# Fitting a nanobody to an XcyI family endonuclease

An arginine on one helix of the target, an XcyI family restriction endonuclease from Cyanophyceae, forms salt bridges with two aspartates of the starting nanobody. The rest of the site spans helices, strands and loops.

Target sequence: MLANHTSILFSSEPDISLLSNQGTTVGVIEVKGGADPAGALERYGAAKKSFESAFRKNSEVRTILVASCITSEVHTRIQNDSTISAYFNLTEILSENSRQYDSFIQEVFSLLQA

Starting nanobody: QVQLQESGGGSVQAGGSLRLSCVASGSNFRLLTMDWYRQAPGKQRELVAGIFPLGSTDYGDFVKGRFTISRDNAKNTVYLQMDSLKPEDTAVYYCAASGGFYPDDGLDYWGHGTQVTVSS

Computed backbone of the complex, before any changes:
Amino acid sequence: MLANHTSILFSSEPDISLLSNQGTTVGVIEVKGGADPAGALERYGAAKKSFESAFRKNSEVRTILVASCITSEVHTRIQNDSTISAYFNLTEILSENSRQYDSFIQEVFSLLQA
Amino acid sequence: QVQLQESGGGSVQAGGSLRLSCVASGSNFRLLTMDWYRQAPGKQRELVAGIFPLGSTDYGDFVKGRFTISRDNAKNTVYLQMDSLKPEDTAVYYCAASGGFYPDDGLDYWGHGTQVTVSS
Repeated sequence: MLANHTSILFSSEPDISLLSNQGTTVGVIEVKGGADPAGALERYGAAKKSFESAFRKNSEVRTILVASCITSEVHTRIQNDSTISAYFNLTEILSENSRQYDSFIQEVFSLLQA
Repeated sequence: QVQLQESGGGSVQAGGSLRLSCVASGSNFRLLTMDWYRQAPGKQRELVAGIFPLGSTDYGDFVKGRFTISRDNAKNTVYLQMDSLKPEDTAVYYCAASGGFYPDDGLDYWGHGTQVTVSS
């Protein structure tokens, strides 16, 4: 797969798994593309459930939420949610000129080098 | 809204060290990317160092190895340890934050800067 024998797996849950060269899941990414505010809490809940499952398999896994729309209510919940290691705005990371793009890319590559 | 306050600037002789601090308020600090930029008179602002939410770091080519960025999420503080300082490091150093979804929540926020002066 990759030159250093790490892997990126796509599945239904989690959406994306980042695997070390030893086959350990070191990161998981949930992508929530819905733009409507009314669905934001449900999308957050689905991602949280996926992250909790990943933590049960590896207590050191890094969990990344990428979302198009986060309401102020969801934002407040994320602040106190230890199951979320980082979150990014989907529109921002699709723009190559944003600092969120830099952060997302650098953090994913860093996890793959572990 | 994120407010950033830098401190730790000052004057030092070449070869010396300084430690800059930046305290963030009104934010979910642990989820933000925190950066240090600098700008010398007549020059463009340039990235010195960045630290991302998962702890990865990013350094400008010219300062890598001499400077170290770190963060303390319990104190909402990011640090820049600057060692082996040179006169060409003289500049105003700015703390910056990014990473929010709402327009005033983690989008490109800047401190007002702290002066670092390195004499030969």

All structures and binding changes here are computational predictions, not measurements. Numbering is sequential along each chain and follows no antibody scheme. Each candidate makes replacements in the incumbent, the best nanobody so far, and residues belong to the nanobody unless marked as the target's.

## Candidate 1

Problem: What does Thr33Asn/Ser56Phe do?

Solution: It brings a large predicted loss. In CDR1, position 33 loses its hydrogen bond to target Ser103. In CDR2, phenylalanine packs against the same helix but cannot make serine's side-chain hydrogen bonds to target Glu107 and Ser110. Either replacement could be responsible.

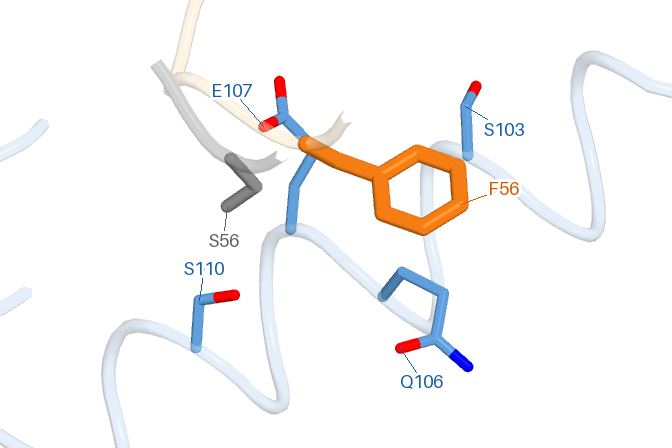
Ser56Phe beside target Ser103, Gln106, Glu107 and Ser110, with the old side chain gray, the new one orange and the target blue. Only one of the repeated predictions is pictured each time, with dashes for its possible hydrogen bonds; some don't hold up in repeat predictions, and the text doesn't count them.

## Candidate 2

Problem: How does Leu54Val fare in CDR2?

Solution: A loss is predicted. Leucine lies against target Arg62, Ile64, Ser85, Ala86 and Glu107. Valine reaches only the first and last and drops its backbone hydrogen bonds to both, suggesting it is too short.

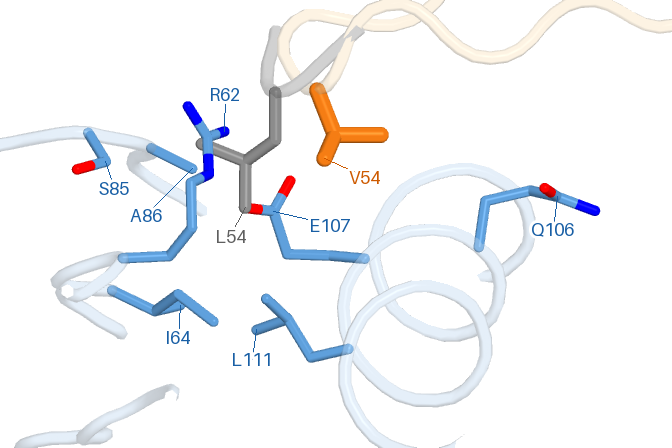
Leu54Val among target Arg62, Ile64, Ser85, Ala86 and Glu107.

## Candidate 3

Problem: What follows from Leu31Lys in CDR1?

Solution: The result is a predicted loss. Lysine rests against target Ile78, Ile84 and Tyr87, which leucine only grazes, and bonds to the target's backbone. However, Arg30 loses two hydrogen bonds, and this largely nonpolar patch probably suits a charge poorly.

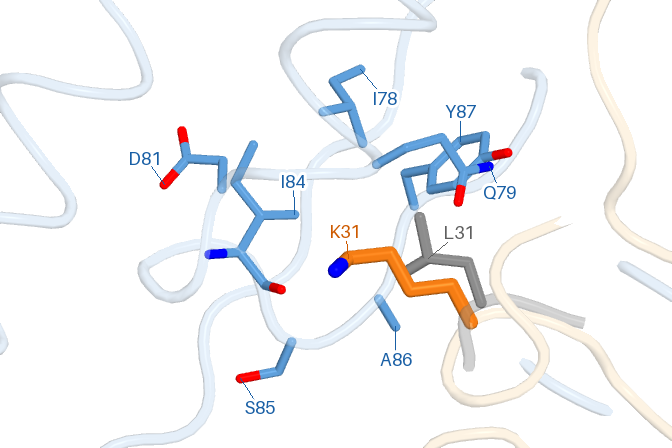
Leu31Lys near target Ile78, Ile84 and Tyr87.

## Candidate 4

Problem: What does Leu31Trp do at the same spot?

Solution: It gives a predicted gain and becomes the incumbent. Glancing contact turns into packing against target Ile78, Ile84, Ala86 and Tyr87, plausibly because the broad ring covers nonpolar surface that leucine cannot. Elsewhere, Thr33 and Ser98 gain hydrogen bonds to target Gln100.

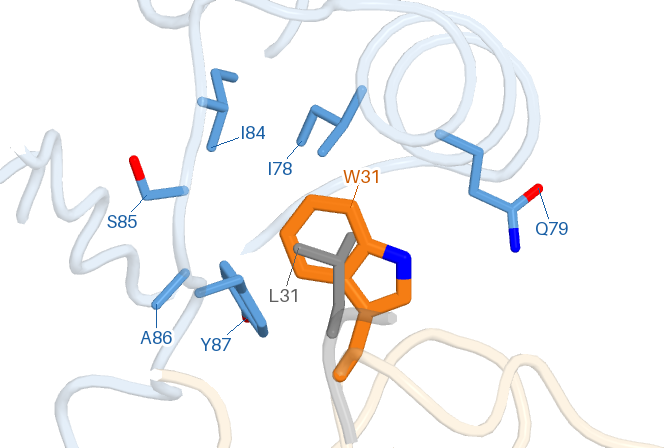
Leu31Trp near target Ile78, Ile84, Ala86 and Tyr87.

## Candidate 5

Problem: How does Leu54Tyr compare?

Solution: The predicted loss is large. No reliable pose emerges, so tyrosine's contacts are unknown. Its ring may be too big for leucine's place between the target's strands and helix.

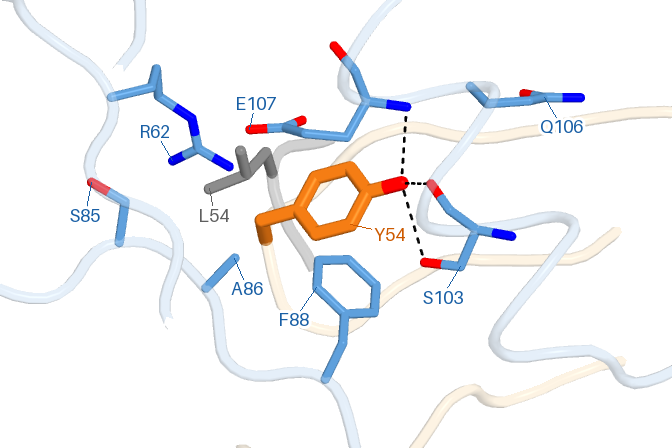
Leu54Tyr with target Arg62, Ser85, Ala86 and Glu107.

## Candidate 6

Problem: What comes of Phe52Leu/Gly106Asp?

Solution: The pair yields a predicted loss. In CDR2, leucine keeps most of phenylalanine's helix contacts but misses target Arg99. In CDR3, aspartate loses glycine's backbone hydrogen bond to target Glu92, possibly through charge repulsion. The two effects cannot be separated.

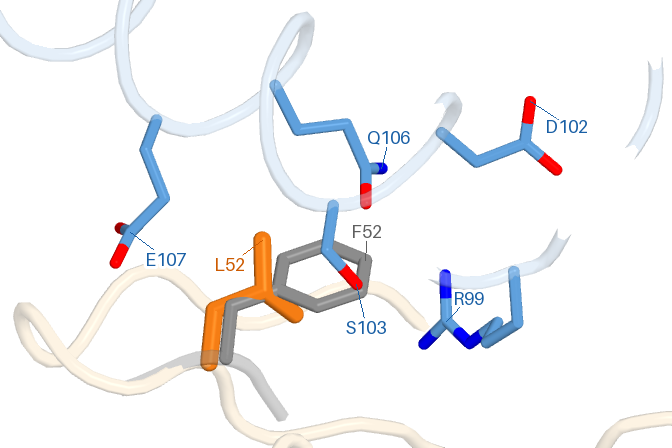
Phe52Leu beside target Arg99, Ser103, Gln106 and Glu107.

## Candidate 7

Problem: What is the effect of Gly99Pro in CDR3?

Solution: A large loss is predicted. Both residues merely brush target Gln100, but with proline, Thr33 and Ser98 lose their hydrogen bonds to it. The loop may need glycine's small size or flexibility.

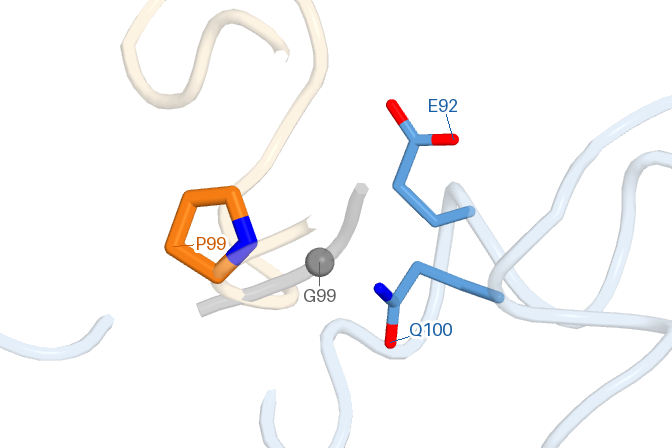
Gly99Pro near target Glu92 and Gln100.

## Candidate 8

Problem: How does Phe52Arg/Phe101Glu fare?

Solution: It suffers a large predicted loss. Arginine puts a like charge near target Arg99, where a ring used to pack. In CDR3, glutamate gives up phenylalanine's packing against target His75, Ile78 and Tyr87. Both repulsion and lost nonpolar contact may contribute.

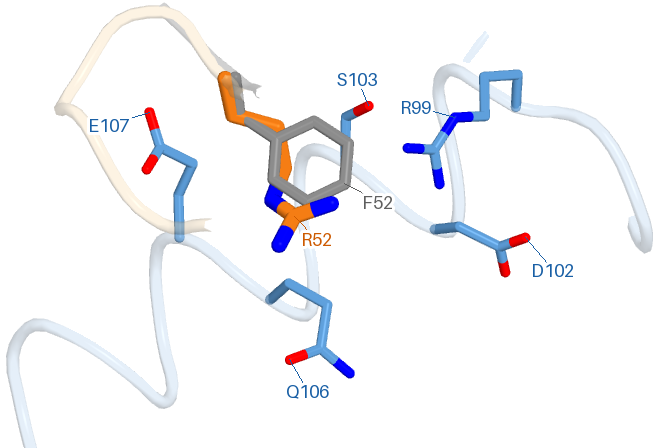
Phe52Arg beside target Arg99, Ser103, Gln106 and Glu107.

## Candidate 9

Problem: What happens with Pro53Gly in CDR2?

Solution: The outcome is a large predicted loss. Proline only skims the target and glycine makes no lasting contact, so direct contacts explain little. Proline's rigidity may hold its neighbours in position.

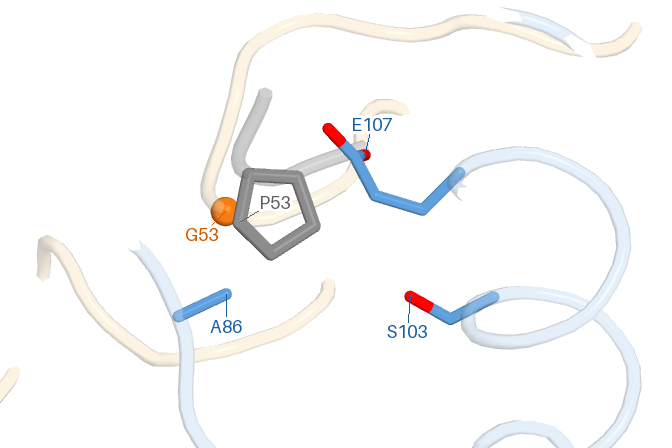
Pro53Gly near target Ala86, Ser103 and Glu107.

## Candidate 10

Problem: Where does Arg30Val/Leu54Arg lead?

Solution: It leads to a large predicted loss, and the nanobody cannot be placed with confidence. Valine cannot reproduce Arg30's hydrogen bonds to the backbone of target Ile84 and Ser85, while Arg54 might be repelled by target Arg62.

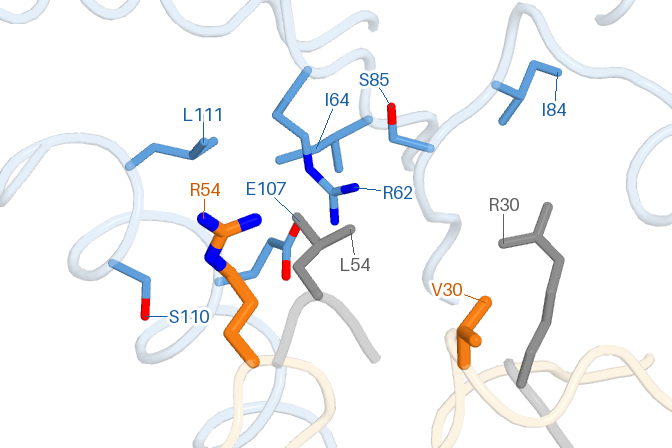
Arg30Val/Leu54Arg with target Arg62, Ile84, Ser85 and Glu107.

## Candidate 11

Problem: What does Leu54Phe change?

Solution: It produces a large predicted loss. Phenylalanine keeps leucine's partners and adds target Leu111, but Ser56's backbone bond to target Glu107 disappears, as do both bonds to target Gln100. The extra bulk may shift the whole nanobody.

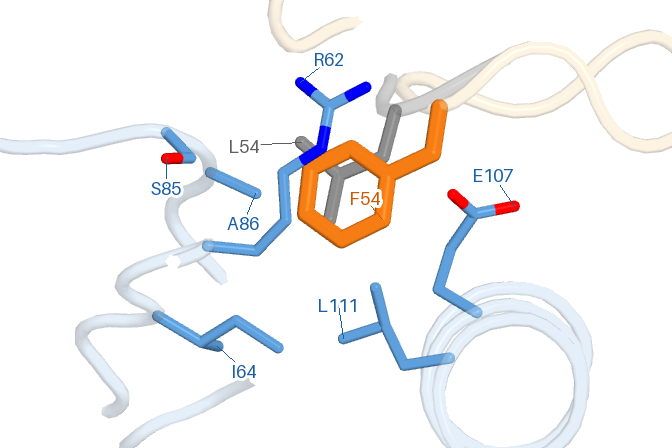
Leu54Phe among target Arg62, Ile64, Glu107 and Leu111.

## Candidate 12

Problem: How does Ser56Leu turn out?

Solution: A large predicted loss results. Leucine lies against target Gln106, Glu107 and Ser110 but lacks the hydroxyl that bonds to the glutamate. Phenylalanine lacks it too, so this position seems to favor a small hydrogen-bond donor.

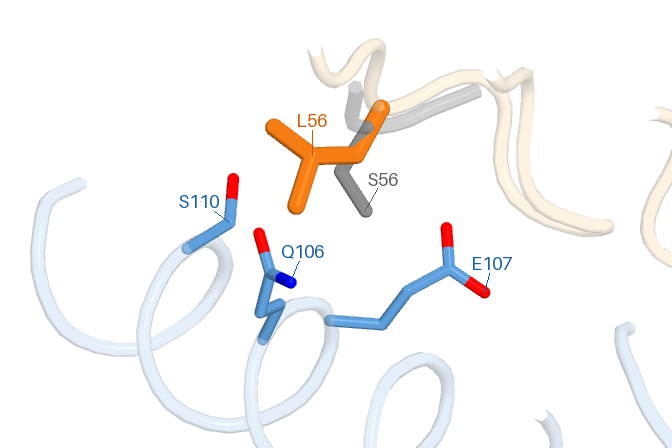
Ser56Leu beside target Gln106, Glu107 and Ser110.

## Candidate 13

Problem: What does Arg30Gln/Asp35Tyr do in CDR1?

Solution: The predicted loss is large, and the pose is too uncertain to interpret. Tyrosine cannot form Asp35's salt bridge with target Arg99, and glutamine may fall short of the target backbone that Arg30 reaches. Neither can be singled out.

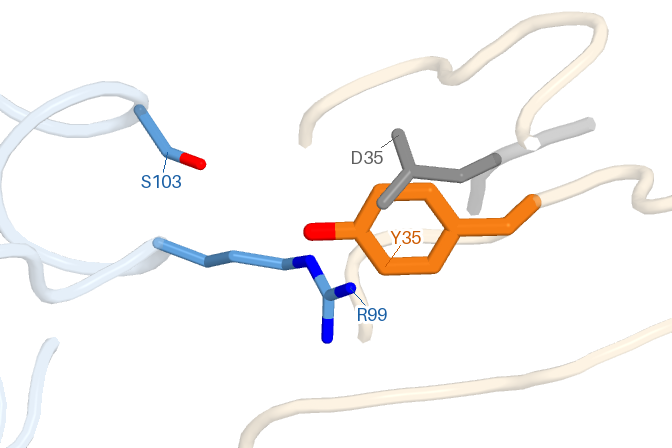
Asp35Tyr with target Arg99 and Ser103.

## Candidate 14

Problem: What comes of Gly106Leu?

Solution: Predicted binding is essentially unchanged, and the incumbent stays. A backbone hydrogen bond to target Glu92 gives way to packing against target Asn89 and Glu92, apparently an even trade.

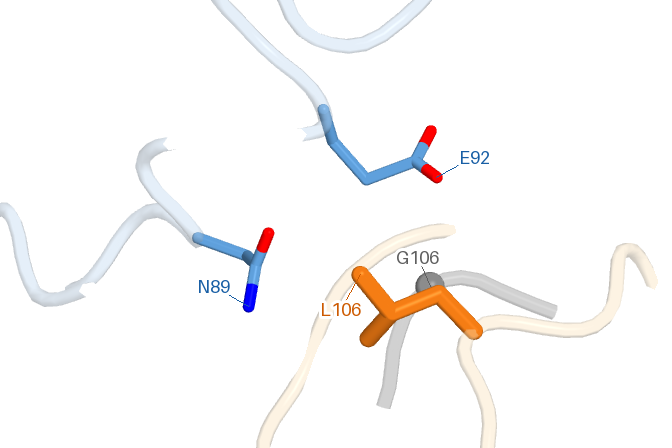
Gly106Leu near target Asn89 and Glu92.

## Candidate 15

Problem: How does Pro53Trp/Gly99Thr compare?

Solution: It shows a large predicted loss, with no dependable pose. Both original residues touch the target only lightly. As with the earlier replacements at these positions, altered loop shape is a possible cause.

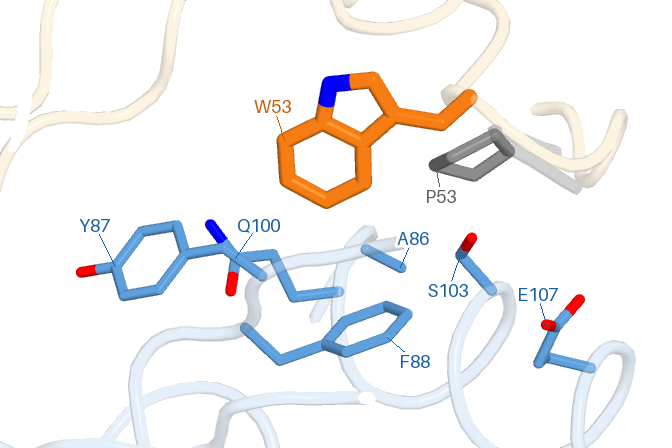
Pro53Trp with target Ala86, Tyr87, Ser103 and Glu107.

## Candidate 16

Problem: What follows from Ser27Asp/Asn28Ile in CDR1?

Solution: A gain is predicted, making this the incumbent. Where serine has no stable contact, Asp27 bonds through its backbone to target Gln79, while Ile28 touches that residue less than asparagine does. In CDR3, Tyr102 gains hydrogen bonds to the backbone of target Thr71 and Ser72 and packs against target His75. The benefit may thus be partly indirect, and neither replacement can claim it alone.

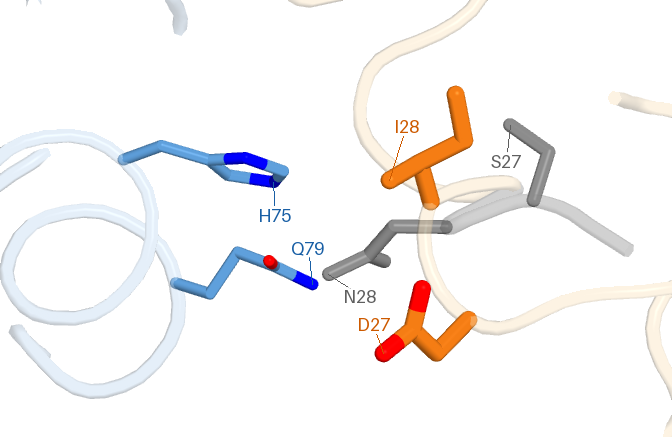
Ser27Asp/Asn28Ile beside target His75 and Gln79.

## Candidate 17

Problem: What is the effect of Ser98Lys in CDR3?

Solution: It brings a predicted loss. Serine's hydrogen bond to target Gln100 goes, along with Thr33's, although Gly99's backbone gains one. Lysine lies against target Arg99, probably an unfavorable neighbour for a positive charge.

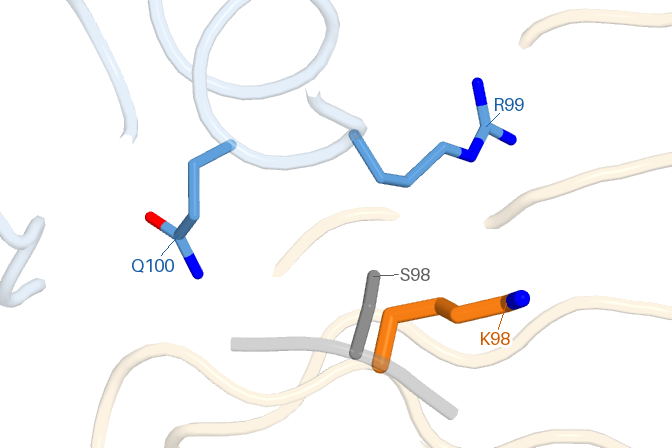
Ser98Lys beside target Arg99 and Gln100.

## Candidate 18

Problem: How does Asp27Leu/Gly99Leu fare?

Solution: A large loss is predicted. Position 27 loses its backbone bond to target Gln79, and Leu99, like glycine, only grazes target Gln100, to which Thr33 no longer bonds. This fits a preference for Gly99, though either replacement may contribute.

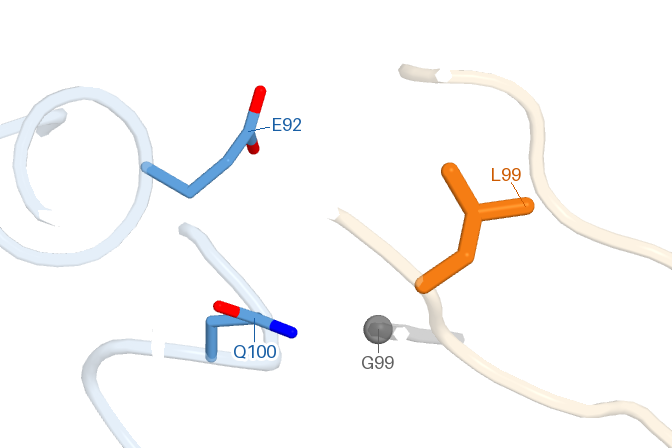
Gly99Leu near target Glu92 and Gln100.

## The resulting design

The best design is candidate 16, which carries Ser27Asp/Asn28Ile/Leu31Trp. It has a confidently modelled interface and a large predicted gain over the start.

Final nanobody: QVQLQESGGGSVQAGGSLRLSCVASGDIFRWLTMDWYRQAPGKQRELVAGIFPLGSTDYGDFVKGRFTISRDNAKNTVYLQMDSLKPEDTAVYYCAASGGFYPDDGLDYWGHGTQVTVSS

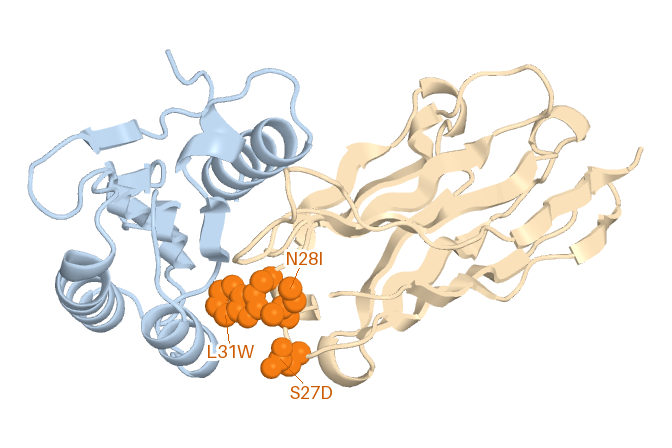
The final complex, with the target pale blue, the nanobody pale orange and side chains that differ from the start as orange spheres.

## What this target wants

The predictions favor aromatic side chains on the patch around target Ile78 and Tyr87, supplied by Trp31 and Phe101. Around target Arg99, they favor the acidic Asp35 and Asp58 with the nonpolar Phe52 and Leu47, though none of these four is tested alone. Position 54 does best with leucine, as valine appears too small and rings too large.

Small hydroxyl side chains suit the neighbouring helix: Ser56 for target Glu107, and Thr33 and Ser98 for target Gln100. Arg30 and Tyr102 bond to the target's backbone, and Asp27 and Ile28 are favored as a pair.

The predictions argue against positive charge at positions 31 and 98, and probably 52, against nonpolar bulk at 56, and against replacing Pro53 or Gly99, which seem to matter for loop shape despite their slight contact.